Q: The target is a DUF2187 domain-containing protein from Brevibacillus: MDIFYNTNFKERNGQITECEVQKFEHGVKTQSVTLKVGTICKMETSKRAESESQFREGTIEEFIRDNIGNPMWAAIRFFDTNRVMRVELITLI

The starting minibinder is: QELTPEEREALSRVARAVNRAVSRAGSAEELRREQREAARTLIREEGISKEEVVRLAERFLKDFSDTNRMARALRDLIEFAEQL

A: The effects discussed here, structures and outcomes alike, are computed predictions and may not reflect real binding.

Q: The binder's Asp63 lies against the target's Phe24, and its backbone hydrogen-bonds to the target's Asn8 and Gln22. Would a mutant with tyrosine in place of Asp63 be a stronger or a weaker candidate?

A: Much weaker, the prediction suggests. No reliable bound arrangement emerges. The long aromatic side chain may fit poorly where the backbone has to approach the target closely.

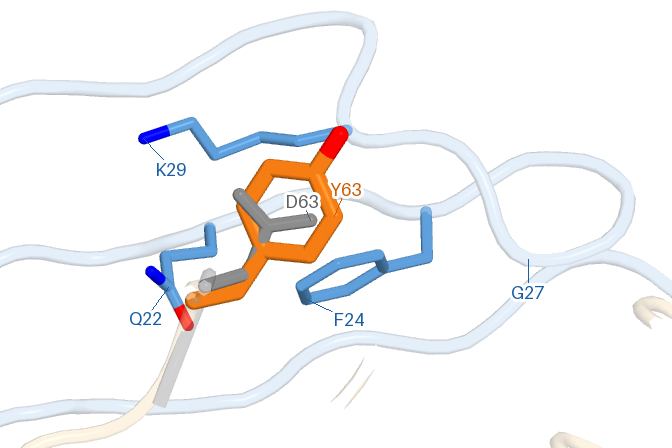
Tyrosine in place of Asp63 near the target's Gln22, Phe24 and Lys29, with the old side chain gray, the new one orange and target residues blue. Each close-up shows one of several predicted models, with close polar atoms joined by dashes; only those that persist from model to model count as bonds in the text.

Q: Neither Ala25, in a binder loop, nor Glu37, in its second helix, has steady target contact. Is it true that serine in place of Ala25 and arginine in place of Glu37 would leave binding unaffected?

A: No, predicted binding drops sharply, and the binder's placement becomes uncertain. The contacts do not explain this, and neither mutation can be singled out.

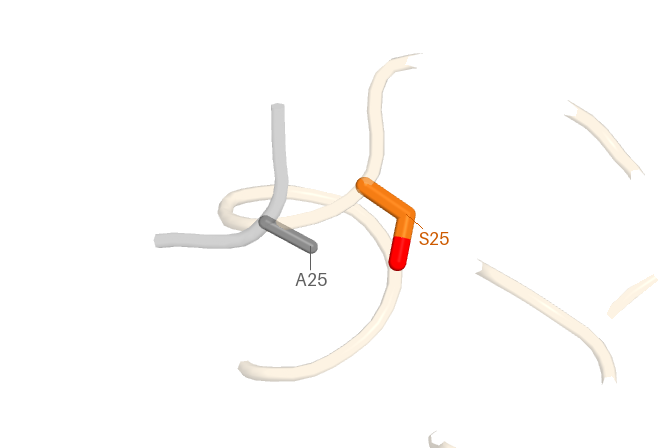
Serine in place of Ala25, with no target residue close enough to draw.

Q: Ser12, in the binder's first helix, rests against the target's His26 and hydrogen-bonds to it. What does histidine in place of Ser12 do?

A: It greatly weakens predicted binding, leaving no well-defined complex. A ring probably crowds a spot that suits serine's small side chain.

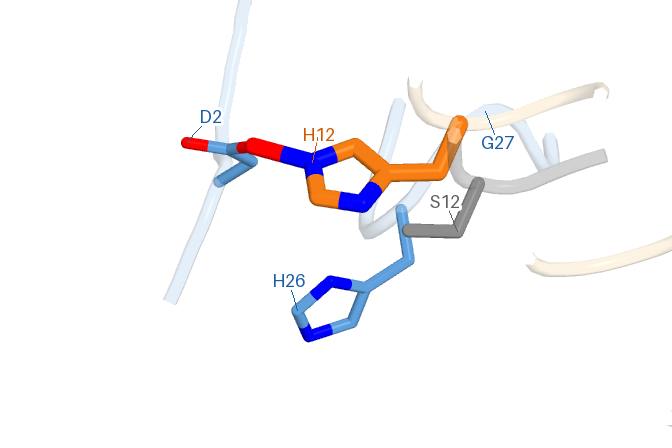
Histidine in place of Ser12, near the target's Asp2, His26 and Gly27.

Q: The binder's Leu11 sits against the target's Gly27, while its Lys50, in the third helix, has no lasting target contact. Is serine in place of Leu11, with arginine in place of Lys50, a gain, a loss or neutral?

A: A large predicted loss, with no dependable placement on the target. Glycine leaves backbone exposed for a leucine to cover, and serine may be too small for that, although this pair cannot separate the two mutations.

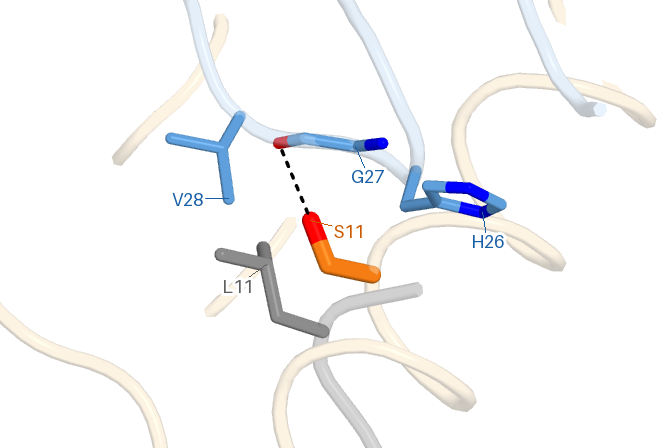
Serine in place of Leu11, near the target's His26, Gly27 and Val28.

Q: The binder's Asp63 meets the target's Asn8, Gln22 and Phe24, and its loop residue Ser65 touches that same Asn8 and bonds to it through the backbone. What is the impact of histidine in place of Asp63 with leucine in place of Ser65?

A: Predicted binding strength increases, and this mutant becomes the parent sequence. Both positions keep their contacts, and His63 also reaches the target's Lys29. The added packing may help, as may leucine's larger nonpolar surface, but the credit belongs to the pair.

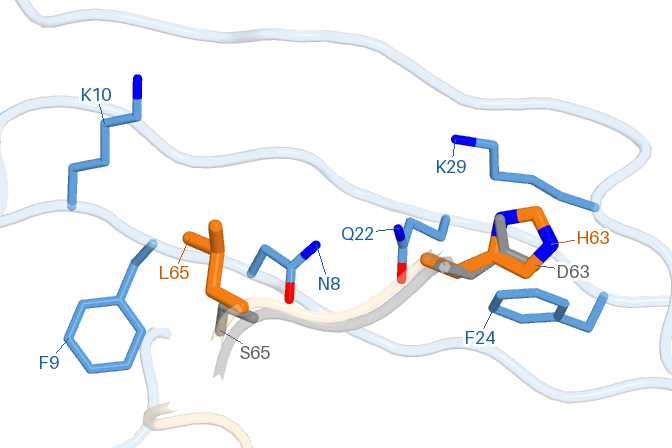
Histidine in place of Asp63 and leucine in place of Ser65, near the target's Asn8, Lys10, Gln22, Phe24 and Lys29.

Q: Arg20, in the binder's first helix, makes no consistent target contact. Would aspartate in place of Arg20 give a stronger or a weaker candidate?

A: Stronger, by the prediction, so it joins the parent sequence. Asp20 has no steady contact either, but the target's Phe4 now meets the binder's Ala15 and loses its contact with the binder's Met70. The charge reversal might shift how the helix sits, though no direct contact explains the gain.

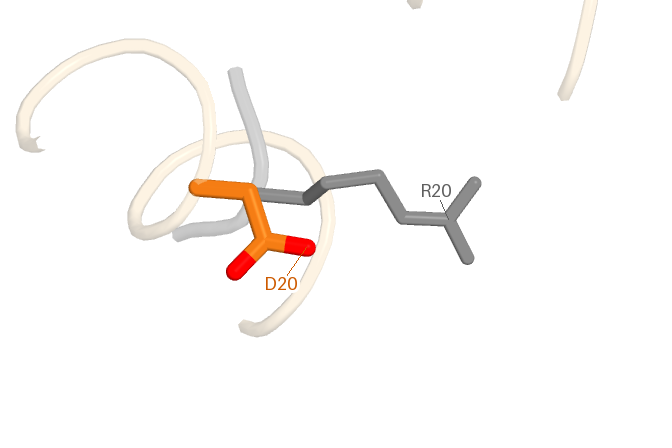
Aspartate in place of Arg20, with no target residue near enough to show.

Q: The binder's Arg16 forms a salt bridge with the target's Asp2, and its Phe64 lies against the target's Asn6 and Phe24. Would serine in place of Arg16 and isoleucine in place of Phe64 leave binding unaffected?

A: No, binding is expected to fall steeply, and no clear complex forms. Serine cannot make the salt bridge, and isoleucine lacks the flat aromatic face. Either loss, or both, could be responsible.

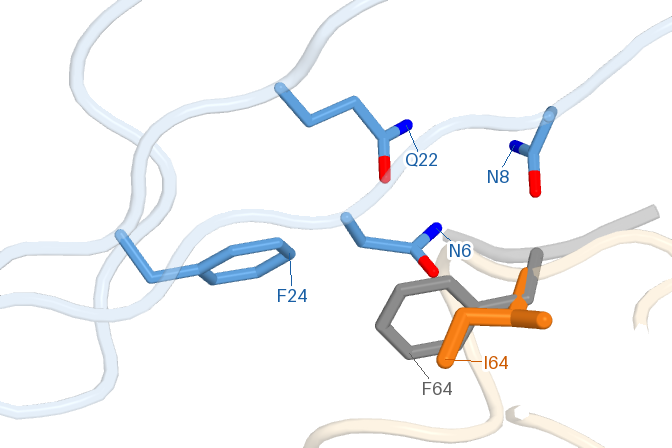
Isoleucine in place of Phe64, near the target's Asn6, Asn8, Gln22 and Phe24.

Q: Asn19, in the binder's first helix, touches the target's Phe4. What does phenylalanine in place of Asn19 do to binding?

A: It weakens predicted binding. Phe19 still meets Phe4, but the binder's Thr67 loses the packing and hydrogen bond it has with the target's Phe9 in the parent sequence. The larger ring may tilt the binder enough to loosen that loop.

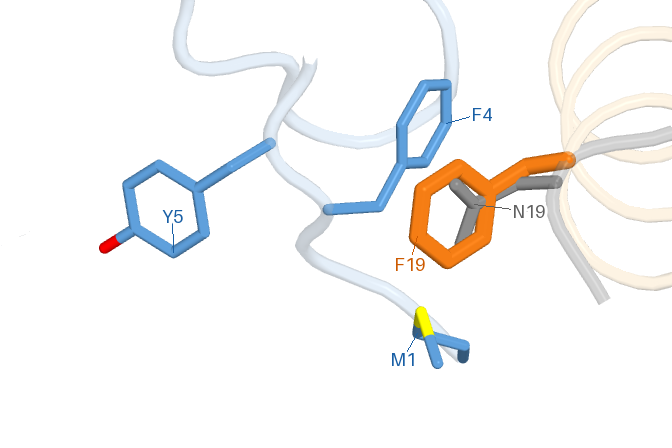
Phenylalanine in place of Asn19, near the target's Met1, Phe4 and Tyr5.

Q: The binder's Thr67 touches the target's Phe9 and hydrogen-bonds to its backbone, while Met70, in the binder's fourth helix, only grazes the target's Asn6. How would you label serine in place of Thr67 with glutamine in place of Met70: gain, loss or neutral?

A: A heavy loss in modelled binding, with the binder's position unresolved. Both mutations reduce nonpolar surface, which might support the loop and the adjoining helix, but their separate effects are unknown.

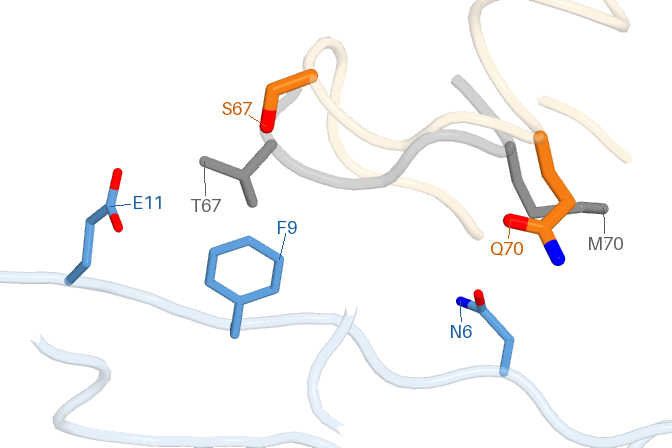
Serine in place of Thr67 and glutamine in place of Met70, near the target's Asn6, Phe9 and Glu11.

Q: In the same binder loop, Leu65 contacts the target's Asn8, partly through a backbone hydrogen bond, and Thr67 holds the target's Phe9. What is the impact of proline in place of Leu65 with asparagine in place of Thr67?

A: Computed binding strength decreases greatly, and no trustworthy arrangement appears. Proline restricts the backbone and has no amide hydrogen to donate, so it could disrupt the pairing with Asn8. This mutant alone cannot establish that.

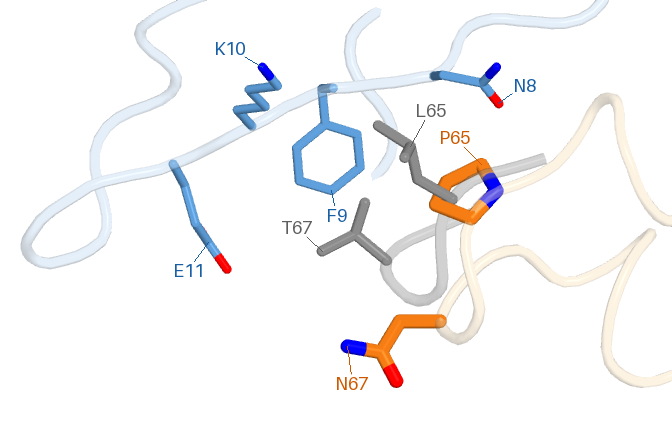
Proline in place of Leu65 and asparagine in place of Thr67, near the target's Asn8, Phe9, Lys10 and Glu11.

Q: Take the binder's Leu11 again, which covers the target's Gly27. Would serine in place of Leu11, on its own, make a stronger or a weaker candidate?

A: Far weaker, according to the prediction, with no settled way of binding. Here the mutation is enough by itself, which supports the idea that leucine's nonpolar cover of Gly27 matters.

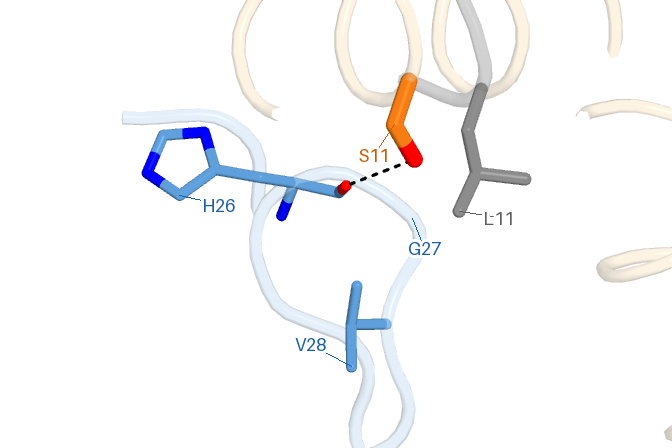
Serine in place of Leu11 as a single mutation, near the target's His26, Gly27 and Val28.

Q: The binder's Arg8 only brushes the target's His26. Is it true that lysine in place of Arg8 would leave binding unaffected?

A: No, predicted binding drops a long way. Lys8 still brushes His26, and the binder's Met70 regains the target's Phe4, but its Thr67 lets go of the target's Phe9. Even a swap that keeps the charge may shift the interface elsewhere, though the local contacts do not show how.

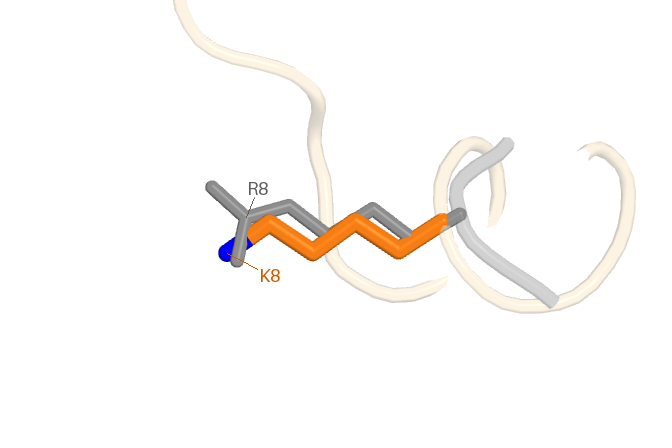
Lysine in place of Arg8, with no target residue close enough to appear.

Q: What does tyrosine in place of Leu11 do, at the binder's contact with the target's Gly27?

A: It severely weakens modelled binding, and the binder cannot be placed with confidence. Since serine also fares badly, the site seems to need a nonpolar side chain of about leucine's size and shape.

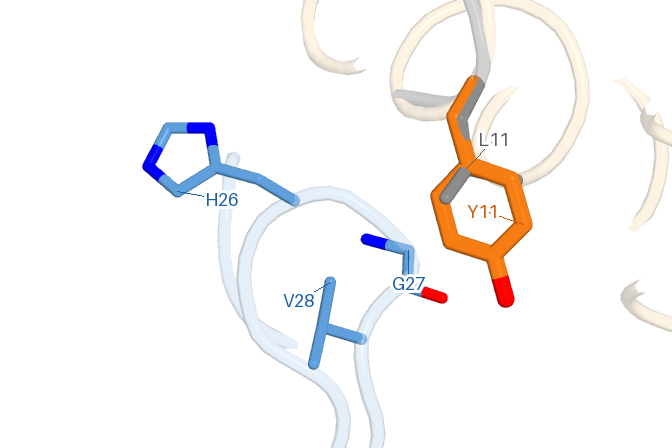
Tyrosine in place of Leu11, laid onto the parent sequence's pose near the target's His26, Gly27 and Val28.

Q: The binder's Asn19 rests against the target's Phe4. Is aspartate in place of Asn19 a gain, a loss or neutral?

A: A major predicted loss, without a convincing complex. Aspartate has nearly the same shape, but its charge is probably costly to shield from water against an aromatic ring. Together with the phenylalanine mutant, this suggests a preference for something compact and neutral.

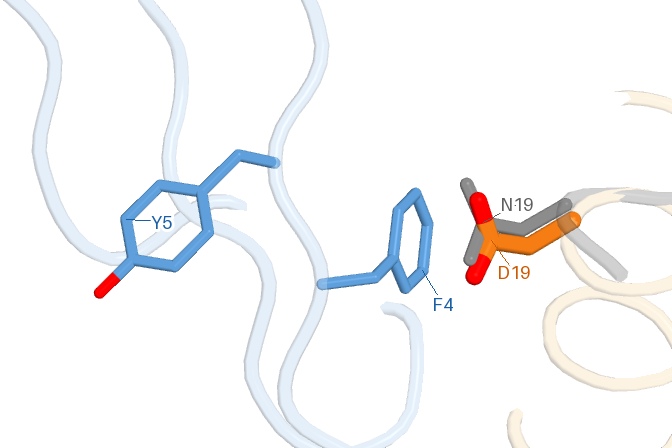
Aspartate in place of Asn19, near the target's Phe4 and Tyr5.

Q: In the current parent sequence, the binder's Ser12 leans on the target's His26. How does valine in place of Ser12 affect binding strength?

A: It decreases markedly in the prediction, and the bound position is uncertain. Valine is branched and lacks the hydroxyl. As with histidine, the cause could be extra bulk, the loss of serine's hydrogen-bonding geometry, or both.

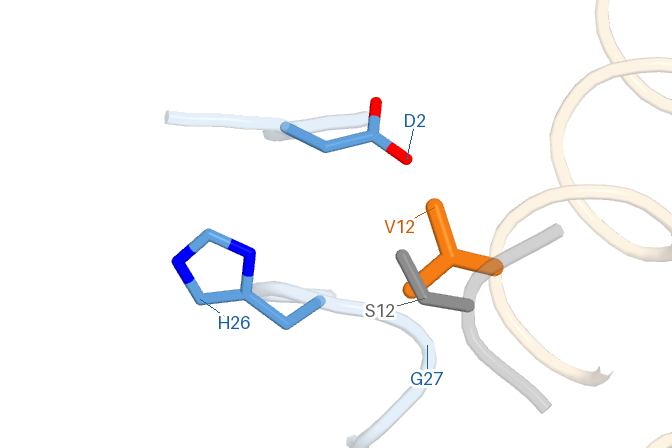
Valine in place of Ser12, near the target's Asp2, His26 and Gly27.

Q: The binder's Thr67 lies against the target's Phe9 and bonds to its backbone. Would tryptophan in place of Thr67 be a stronger or a weaker candidate?

A: It is expected to be much weaker, and no reliable interface emerges. The bulky double ring probably cannot reproduce threonine's close hydrogen bond to the target backbone.

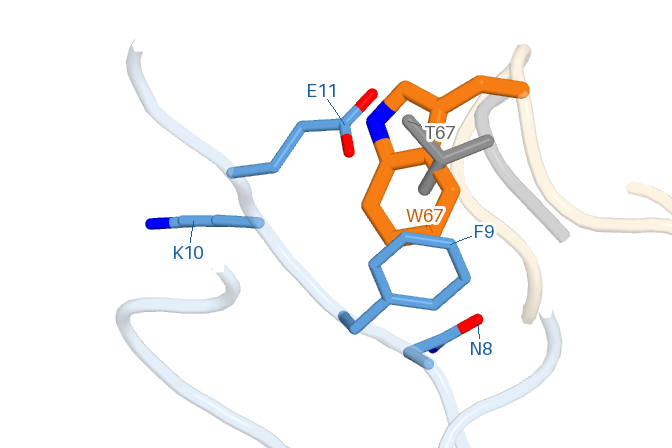
Tryptophan in place of Thr67, laid onto the parent sequence's pose near the target's Asn8, Phe9, Lys10 and Glu11.

Q: At that same contact with the target's Phe9, would tyrosine in place of Thr67 leave binding unaffected?

A: No, computed binding falls sharply, again without a well-defined complex. Tyrosine has a hydroxyl too, but carries it at the far end of a rigid ring, probably too far out to make the same bond.

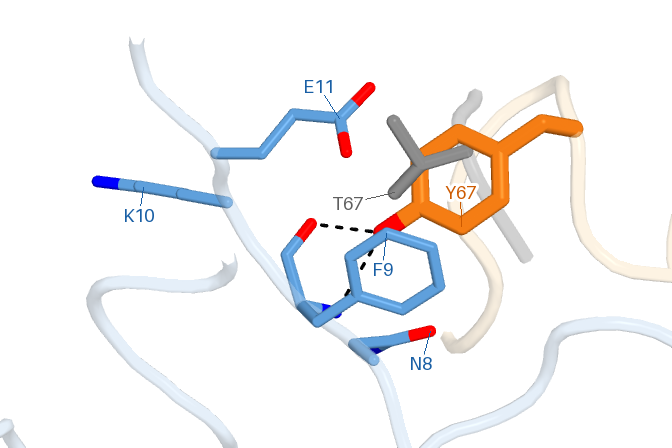
Tyrosine in place of Thr67, near the target's Asn8, Phe9, Lys10 and Glu11.

Q: And what does asparagine in place of Thr67 do on its own, given threonine's packing and hydrogen bond with the target's Phe9?

A: It greatly strengthens predicted binding and enters the parent sequence. Asn67 keeps the hydrogen bond to the Phe9 backbone while giving up the packing, so its short amide may simply bond with better geometry. This also points to proline as the problem when the two mutations come together.

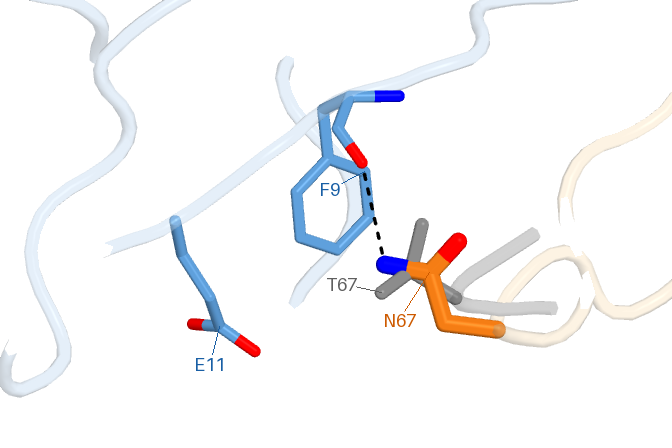
Asparagine in place of Thr67, near the target's Phe9 and Glu11.

Q: Which sequence ranks best overall?

A: The one with aspartate in place of Arg20, histidine in place of Asp63, leucine in place of Ser65 and asparagine in place of Thr67. It has a confidently modelled interface and is predicted to bind far better than the starting minibinder: QELTPEEREALSRVARAVNDAVSRAGSAEELRREQREAARTLIREEGISKEEVVRLAERFLKHFLDNNRMARALRDLIEFAEQL

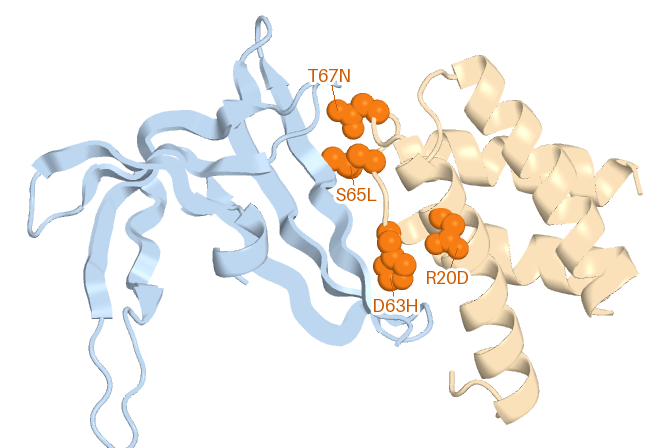
The whole final complex, with the target pale blue, the binder pale orange and the side chains that differ from the start as orange spheres.

Q: What does this target want from a binder?

A: The predictions favor nonpolar packing beside a run of hydrogen bonds. The binder's aromatic Phe60 covers the target's Phe4, Phe24 and Gly27, and its Phe64 meets the target's Asn6 and Phe24. The binder's His63 and Leu65, favored as a pair, bond through their backbones to the target's Asn8 and lie against its Lys29 and Lys10, respectively. Short amides at binder positions 67 and 68 bond along the target strand from Asn6 to Phe9.

On the binder's first helix, the favored pattern is a medium-sized nonpolar Leu11 over the target's Gly27, a small polar Ser12 by its His26 and Asp2, a positive Arg16 paired with that Asp2, and compact, neutral Ala15 and Asn19 against its Phe4. The binder's Arg8 and Asp20 are also preferred, despite little or no direct contact.

The predictions argue against larger side chains at binder position 12, serine or tyrosine at 11, a negative charge or a bulky ring at 19, tyrosine at 63, large aromatics at 67 and, most likely, proline at 65.